Target, a putative transposase from Planktothrix (possibly a single domain of it): MKRQWEPEELIEQFTLTEAERTLLANKTGASRLGFAVLLKCFCQDAQFPVKKQEIPKSVISYIARQVEVSPSEWHHYSESFNFKESR

Starting minibinder, 91 residues: QEEEERKRAAAKALALLEAFLAMILRSIRRYVRRGDKDGLRPPLHFFKELRQSVKEQGDDEETRRLKRTVDVEESKLKKAIKKFAKKKKAQ

This is the structural model for those sequences.
């Protein structure tokens, strides 16, 4: 994924559709933001963000605004990848 | 008709889930091929979220079919992860 996005590109590539919002209807907080971010980014690259690859803050902030969740919740969501091995 | 719009939105959401499942499995197969256990953790977490989203959809035939597909792929995934754990123990 490229590191910098123009505002127009953010709107074109990372605006949630009605179908995507339906997938989020029952999700809140970190799960809501994390799913939305990965859904839109996965549609872009057909890859998961791995530990060594970061998603640009502008992308996270734009999506966070749409789902009304703090961008900081992304850090909580991504950290769960490292803490879920026992479950 | 609001109900028809809701049905179309649900069908589009289901199609999106199916496409997302295909992409997740492609990523998982890549990490399995590499033997990267830590690389499997994010797609496994995502698969769990996907499964929860599928459970929250309706009960029509298309949704039930996707639920069955998700269960089959989860079983394959668990077997693949166990295979890596067994290989590590044998060393």
């Amino acid at each position: 994924m490229k590191r910098q996005w123009e505002p127009e590109e953010l709107i074109e590539q990372f605006t949630l559709t009605e179908a995507e919002r339906t997938l989020l209807a029952n999700k809140t907080g970190a799960s809501r933001l994390g799913f939305a971010v990965l859904l839109k980014c996965f549609c872009q690259d057909a890859q998961f963000p791995v530990k060594k690859q970061e998603i640009p803050k502008s992308v996270i902030s734009y999506i966070a605004r749409q789902v009304e969740v703090s961008p900081s919740e992304w850090h909580h969501y991504s950290e769960s990848f490292n803490f879920k091995e026992s479950r | 008709q609001e109900e028809e719009e809701r049905k179309r939105a649900a069908a589009k959401a289901l199609a999106l889930l199916e496409a997302f499942l295909a992409m997740i499995l492609r990523s998982i197969r890549r990490y399995v091929r590499r033997g990267d256990k830590d690389g499997l953790r994010p797609p496994l977490h995502f698969f769990k979220e996907l499964r929860q989203s599928v459970k929250e959809q309706g009960d029509d035939e298309e949704t039930r079919r996707l639920k069955r597909t998700v269960d089959v792929e989860e079983s394959k995934l668990k077997k693949a992860i166990k295979k890596f754990a067994k290989k590590k123990k044998a060393q």

The site was a largely helical surface of the target, with Leu23, Phe35, Leu38, Leu39, Phe42 and Phe48 forming a hydrophobic middle. Glu20, Thr22, Asn26 and Lys27 lay toward one side, and Tyr77, Ser80 and Phe81 toward the other. The binder met it with two helices, the first carrying positions 13 to 27 and the second positions 41 to 56. All structures and outcomes here were computed, and none was measured. Each variant made swaps in the reference, the best binder so far, and was compared with it.

Against the target, the Ala13Tyr + Met23Tyr + Arg30Lys form was predicted to perform worse than the starting reference. Ala13 had rested on target Thr22 and Leu23, and Met23 on target Phe42, while Arg30 only grazed the target. The rings may have been too bulky, but the variant could not be placed reliably, so this stayed a guess.

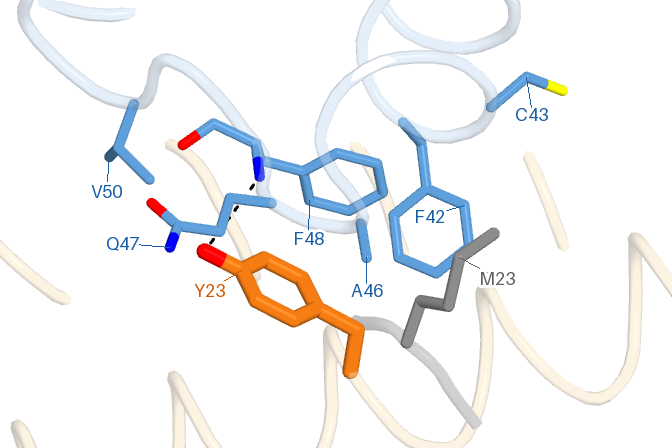
Met23Tyr near target Phe42 and Phe48, with the old side chain gray, the new one orange and target residues blue. These views use one predicted model apiece and draw its polar contacts as dashes; only those that persist from model to model count as bonds in the text.

The Lys12Phe + Ala13Gly + Pro43Met change hurt predicted binding. Again no trustworthy pose emerged. Glycine removed the methyl group that had met target Thr22 and Leu23, and may have weakened the first helix, but the loss of Pro43 from target Phe48 could also have mattered.

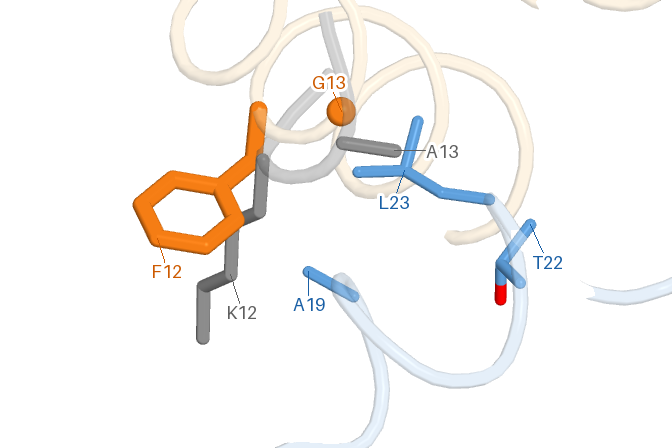
Ala13Gly and Lys12Phe beside target Ala19, Thr22 and Leu23.

Met23Leu + Pro43Tyr was probably a neutral change, going by the prediction. Leu23 took over the binder's contact with target Phe42, and Tyr43 reached both that ring and Phe48. Binder Tyr31 gained a hydrogen bond to target Gln47, while binder Glu56 lost its bond to target Asn26. The reference was kept.

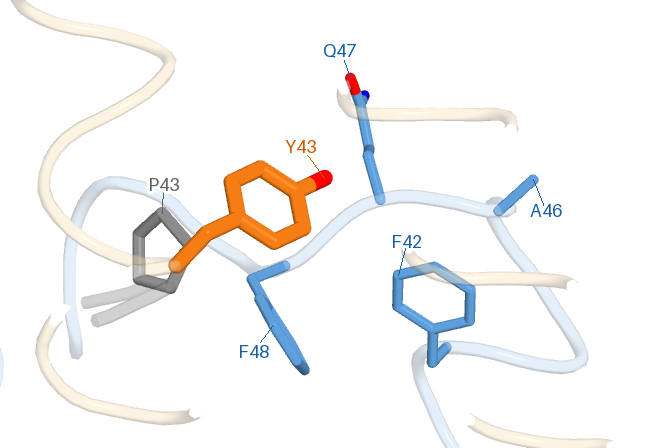
Pro43Tyr with target Phe42 and Phe48.

For the Leu16Glu + Arg41Tyr + Pro43Leu variant, computed affinity fell. Leu16 had lain against target Glu20 and Leu23, so a glutamate there plausibly met like charge and a hydrophobic neighbor. Tyrosine also could not replace Arg41's salt bridge to target Glu85. With the pose uncertain, neither explanation could be checked.

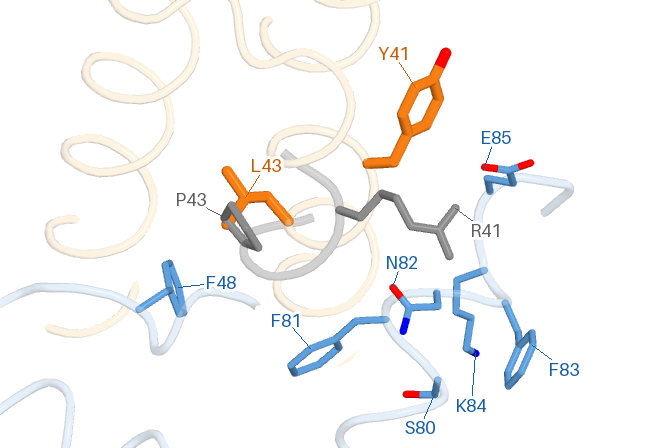
Arg41Tyr and Pro43Leu, laid onto the earlier design's pose, near target Phe48, Phe81 and Glu85.

Glu49Arg + Glu56Ala was flagged by the prediction as a possible affinity loss. In the binder, Glu49 had formed a salt bridge with target Lys27, and Glu56 a hydrogen bond with target Asn26. The swaps removed both acids and put a positive charge near that lysine, which may explain why no dependable complex was found.

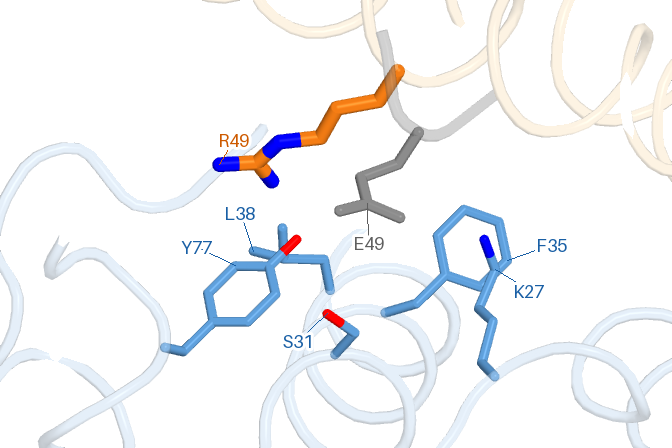
Glu49Arg beside target Lys27 and Phe35.

The Met23Arg + Ile24Ala + Arg41Phe form was modelled as on a par with the reference. Arg23 still lay along target Phe42 and added a hydrogen bond to its backbone, while Ala24 retained target Phe48 but not Phe42. Phe41 gave up the salt bridge to target Glu85 and only brushed Phe81, suggesting that the bridge was dispensable or its loss was offset.

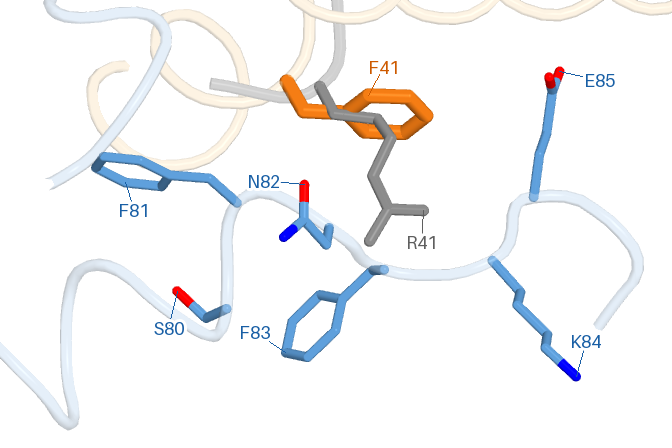
Arg41Phe near target Phe81, Asn82 and Glu85.

The Phe20Leu + Ile24Gly change was neutral for predicted binding. Leu20 kept target Leu39 but let go of Phe42, and Gly24 hardly met the target. Meanwhile binder Ser53 gained packing and a backbone hydrogen bond at target Leu23. Large side chains at these first-helix positions appeared unnecessary, though the reference stayed.

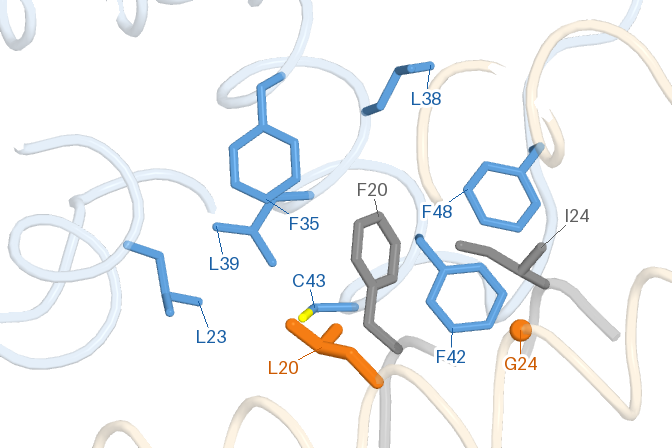
Phe20Leu and Ile24Gly facing target Leu39, Phe42 and Phe48.

Ala13Ile + Leu16Tyr + Ile24Ala was probably a better binder, by the computed comparison. Ile13 lay on target Ala19 and Thr22, where alanine had touched Thr22 and Leu23. Tyr16 kept leucine's contacts, reached target Leu39 and hydrogen-bonded to target Glu20; a ring tipped with a hydroxyl suits such a border between hydrophobic and acidic surface. Ala24 touched only target Phe42, and binder Ser53 engaged target Leu23. No swap was tested alone, and all three entered the reference.

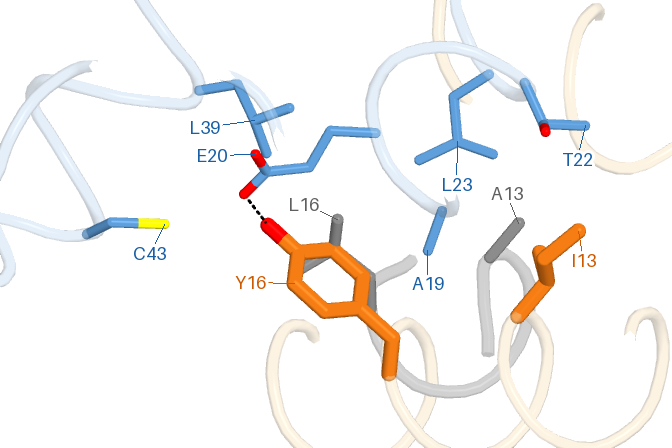
Leu16Tyr and Ala13Ile with target Ala19, Glu20, Thr22 and Leu23.

With Asp38Glu + Pro42Met, expected affinity dropped below that of the new reference. Pro42 had sat on target Phe81, whereas Met42 went to target Trp74 and Ser78, and Glu38 merely skimmed target Val50. Farther along the second helix, Ser53 lost its hydrogen bond to target Lys27 and its packing on Leu23, hinting that the helix sat less well.

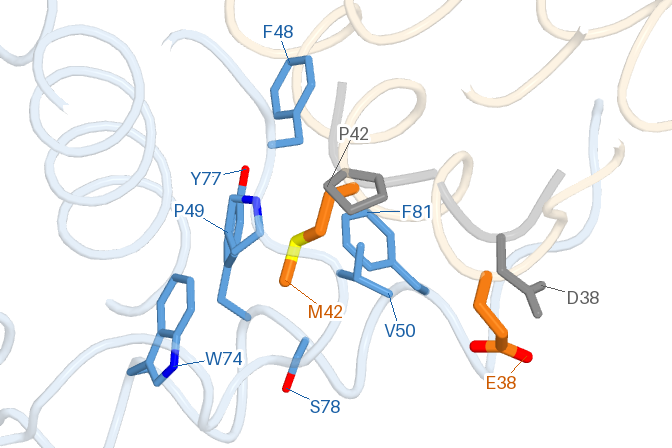
Pro42Met and Asp38Glu near target Val50, Trp74, Ser78 and Phe81.

Pro42Arg + Phe46His + Leu50Asn registered as possibly making no difference to predicted affinity. The pose, however, was different. Phe46 had nestled among target Phe35, Leu38, Leu39 and Phe48; His46 instead met target Tyr77 and Phe81 and hydrogen-bonded to Ser80. Arg42 moved to that serine, while Asn50 stayed on target Phe35. The tie therefore said little about polar residues in the original arrangement, which was retained.

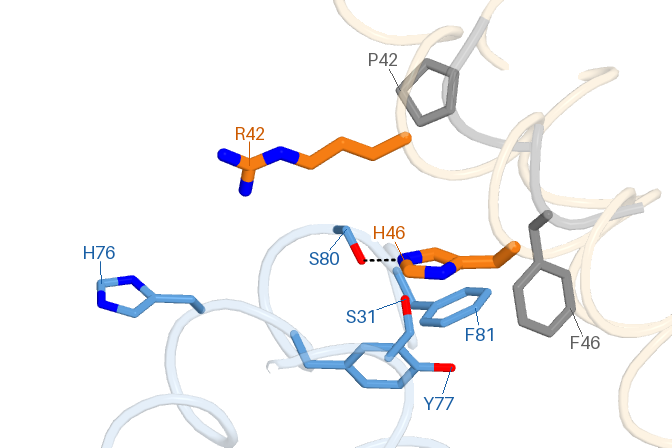
Phe46His and Pro42Arg near target Tyr77, Ser80 and Phe81, with the old binder laid onto the new pose.

The Ala9Tyr + Phe20Leu form was predicted to outperform the reference. Ala9 had made no lasting contact, but Tyr9 reached target Glu18 and Thr22, packing on them and hydrogen-bonding to the backbone of the former and to the latter. Leu20 again kept only target Leu39, and binder Ser27 and Pro42 picked up target Phe48, though binder Tyr16 left target Leu39. The tyrosine seemed the likelier contributor, since Phe20Leu had appeared in a neutral pair. Both swaps were carried forward.

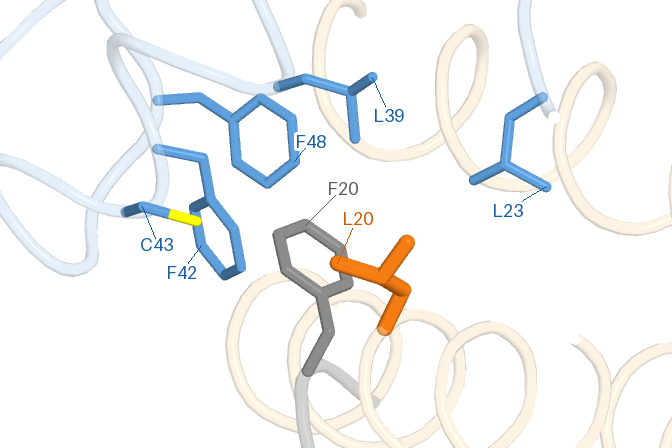
Phe20Leu beside target Leu39 and Phe42.

The Pro42Met + Glu49Tyr change left modelled binding about where it was. This time Met42 lay on target Leu38, Phe48, Pro49 and Lys52. Tyr49 traded the salt bridge with target Lys27 for broad packing, including Phe35, Tyr77 and Phe81, and a hydrogen bond to Ser31. Binder Glu56 left target Asn26 to pair with Lys27, perhaps compensating. The reference stood.

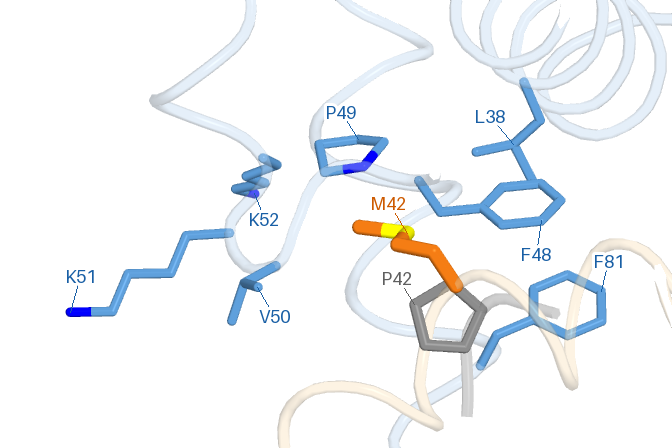
Pro42Met among target Leu38, Phe48, Pro49 and Lys52.

Leu17Pro + Tyr31Asp + Glu49Lys was probably a far worse binder, according to the prediction, and yielded no reliable pose. Leu17 had packed on target Leu23, and proline in mid-helix would tend to disrupt the backbone. Lys49 again put positive charge near target Lys27, while Tyr31 had been only marginally in contact. Their separate effects were unknown.

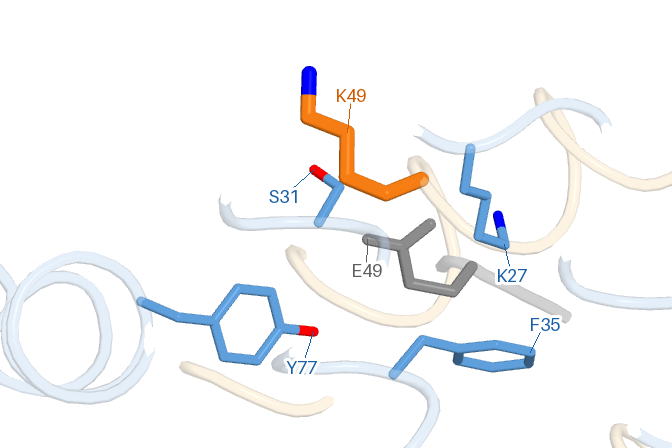
Glu49Lys, laid onto the earlier design's pose, near target Lys27 and Phe35.

For Ser27Gly + Pro43Asp, predicted affinity declined. Both original residues had packed on target Phe48. Gly27 lost touch, Asp43 only grazed it, and binder Leu20 came away from target Leu39. Leaving an aromatic ring poorly covered, with a carboxylate beside it, was a plausible cost.

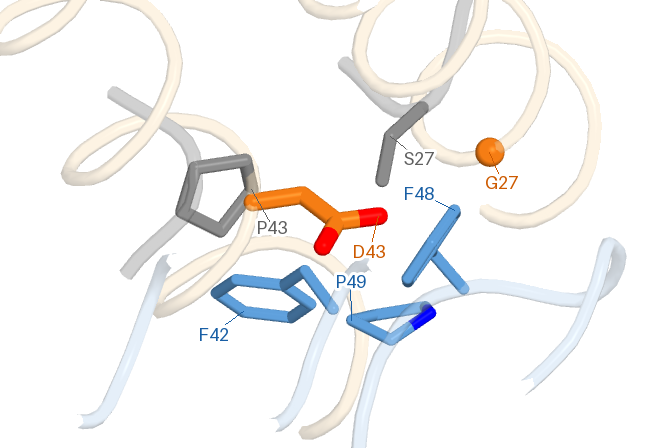
Pro43Asp and Ser27Gly near target Phe42 and Phe48.

Arg41Gly + Glu49Gly was flagged as a possible gain in computed affinity. Gly41 gave up arginine's packing and backbone hydrogen bond at target Phe81, and Gly49 replaced the salt bridge to target Lys27 with a hydrogen bond from its own backbone. Binder His45 bonded to target Ser80, and binder Ser53 to target Lys27 and the Leu23 backbone. Shedding long side chains may have let the second helix settle better, although glycine usually costs helix stability. The pair joined the reference.

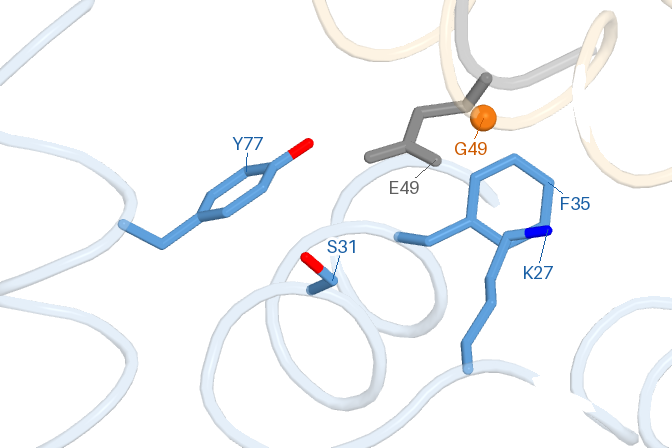
Glu49Gly beside target Lys27 and Phe35.

The Pro43Thr + Gln52Glu form matched the reference in predicted performance and was not adopted. Threonine, compact and uncharged like proline, kept the contact with target Phe48. Glu52 remained at the fringe of target Lys27 without forming a salt bridge.

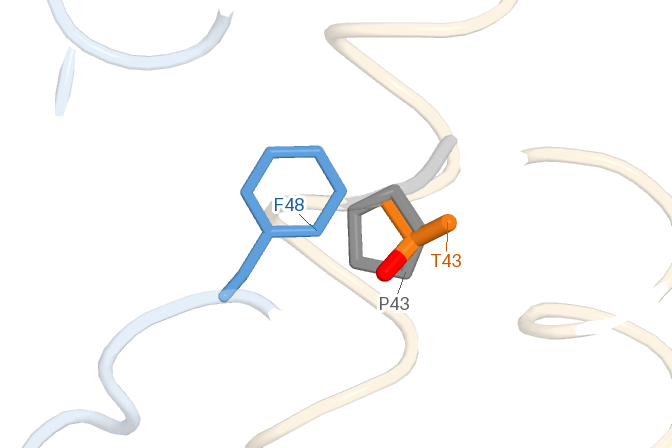
Pro43Thr against target Phe48.

The Tyr16Ala + Pro43Arg + Gln52Asn change was expected to weaken binding. Ala16 lost the tyrosine's hold on target Ala19, Glu20 and Leu23, while Asn52 stayed peripheral. Arg43 found target Phe42 and a salt bridge with target Asp45, but the pose shifted, and binder positions 27, 42, 43 and 46 all left target Phe48. The new ion pair apparently did not repay the lost packing.

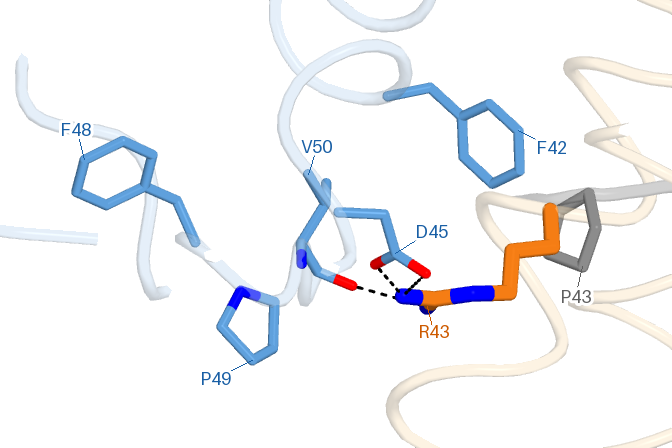
Pro43Arg near target Phe42, Asp45 and Phe48.

Lys12Phe + Asp38Glu was, as modelled, probably neutral. Phe12 added a contact with target Ala19, and position 38 made no steady contact with either acid. These binder positions seemed to lie too far toward the rim to matter much, and neither swap was kept.

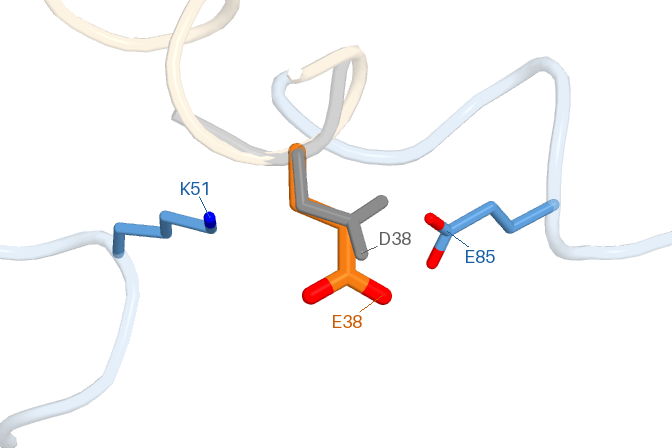
Asp38Glu with target Lys51 and Glu85.

For the Gly41Trp + His45Met variant, predicted affinity stayed level. Trp41 spread over target Trp74, Tyr77, Ser78 and Phe81. Met45 kept target Tyr77 and Phe81 but lost histidine's hydrogen bond to Ser80, and binder Pro42 came off Phe81. Gains and losses may have cancelled, and the reference was unchanged.

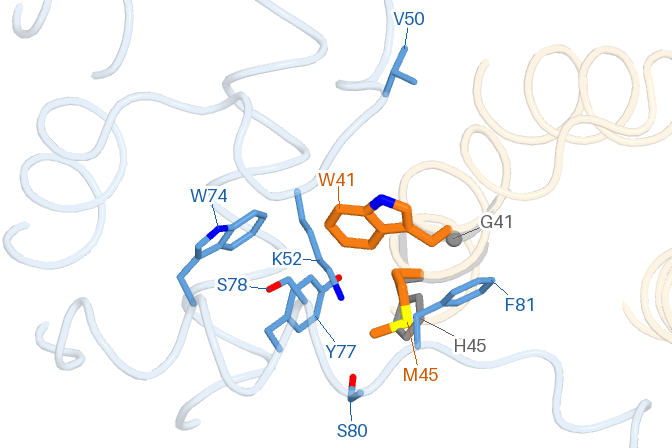
His45Met and Gly41Trp near target Trp74, Tyr77, Ser80 and Phe81.

The best design overall carried Ala9Tyr + Ala13Ile + Leu16Tyr + Phe20Leu + Ile24Ala + Arg41Gly + Glu49Gly. It was predicted to bind far better than the start, with a confidently modelled interface.

Final sequence: QEEEERKRYAAKILAYLEALLAMALRSIRRYVRRGDKDGLGPPLHFFKGLRQSVKEQGDDEETRRLKRTVDVEESKLKKAIKKFAKKKKAQ

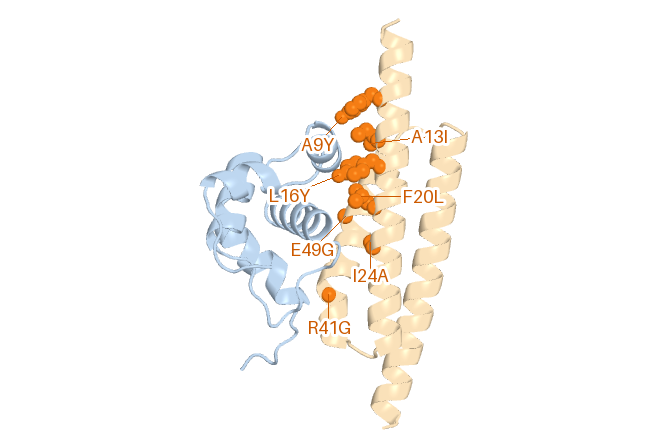
The whole final complex, with the target pale blue, the binder pale orange and side chains that differ from the start as orange spheres.

On the binder's first helix, the predictions favored substantial side chains along the target's Glu18 to Leu23 stretch: tyrosine at 9 for packing and hydrogen bonding, isoleucine at 13, tyrosine at 16 and leucine at 17. Leucine at 20 and methionine at 23 covered target Leu39 and Phe42, and alanine sufficed at 24. Target Phe48 was best kept covered, here by binder Ser27, Pro42, Pro43 and Phe46, with uncharged threonine or tyrosine also tolerated at 43.

On the second helix, the favored arrangement had Phe46 and Leu50 on the hydrophobic middle, glycines at 41 and 49, and hydrogen bonds from His45, Ser53 and Glu56 to target Ser80, Lys27 and Asn26, respectively. The starting salt bridges were not required. The predictions argued against positive charge at 49, either charge at 43, acid or alanine at 16, glycine at 13 or 27, and proline at 17. Every swap was tested in company, so these preferences remained inferences from combinations.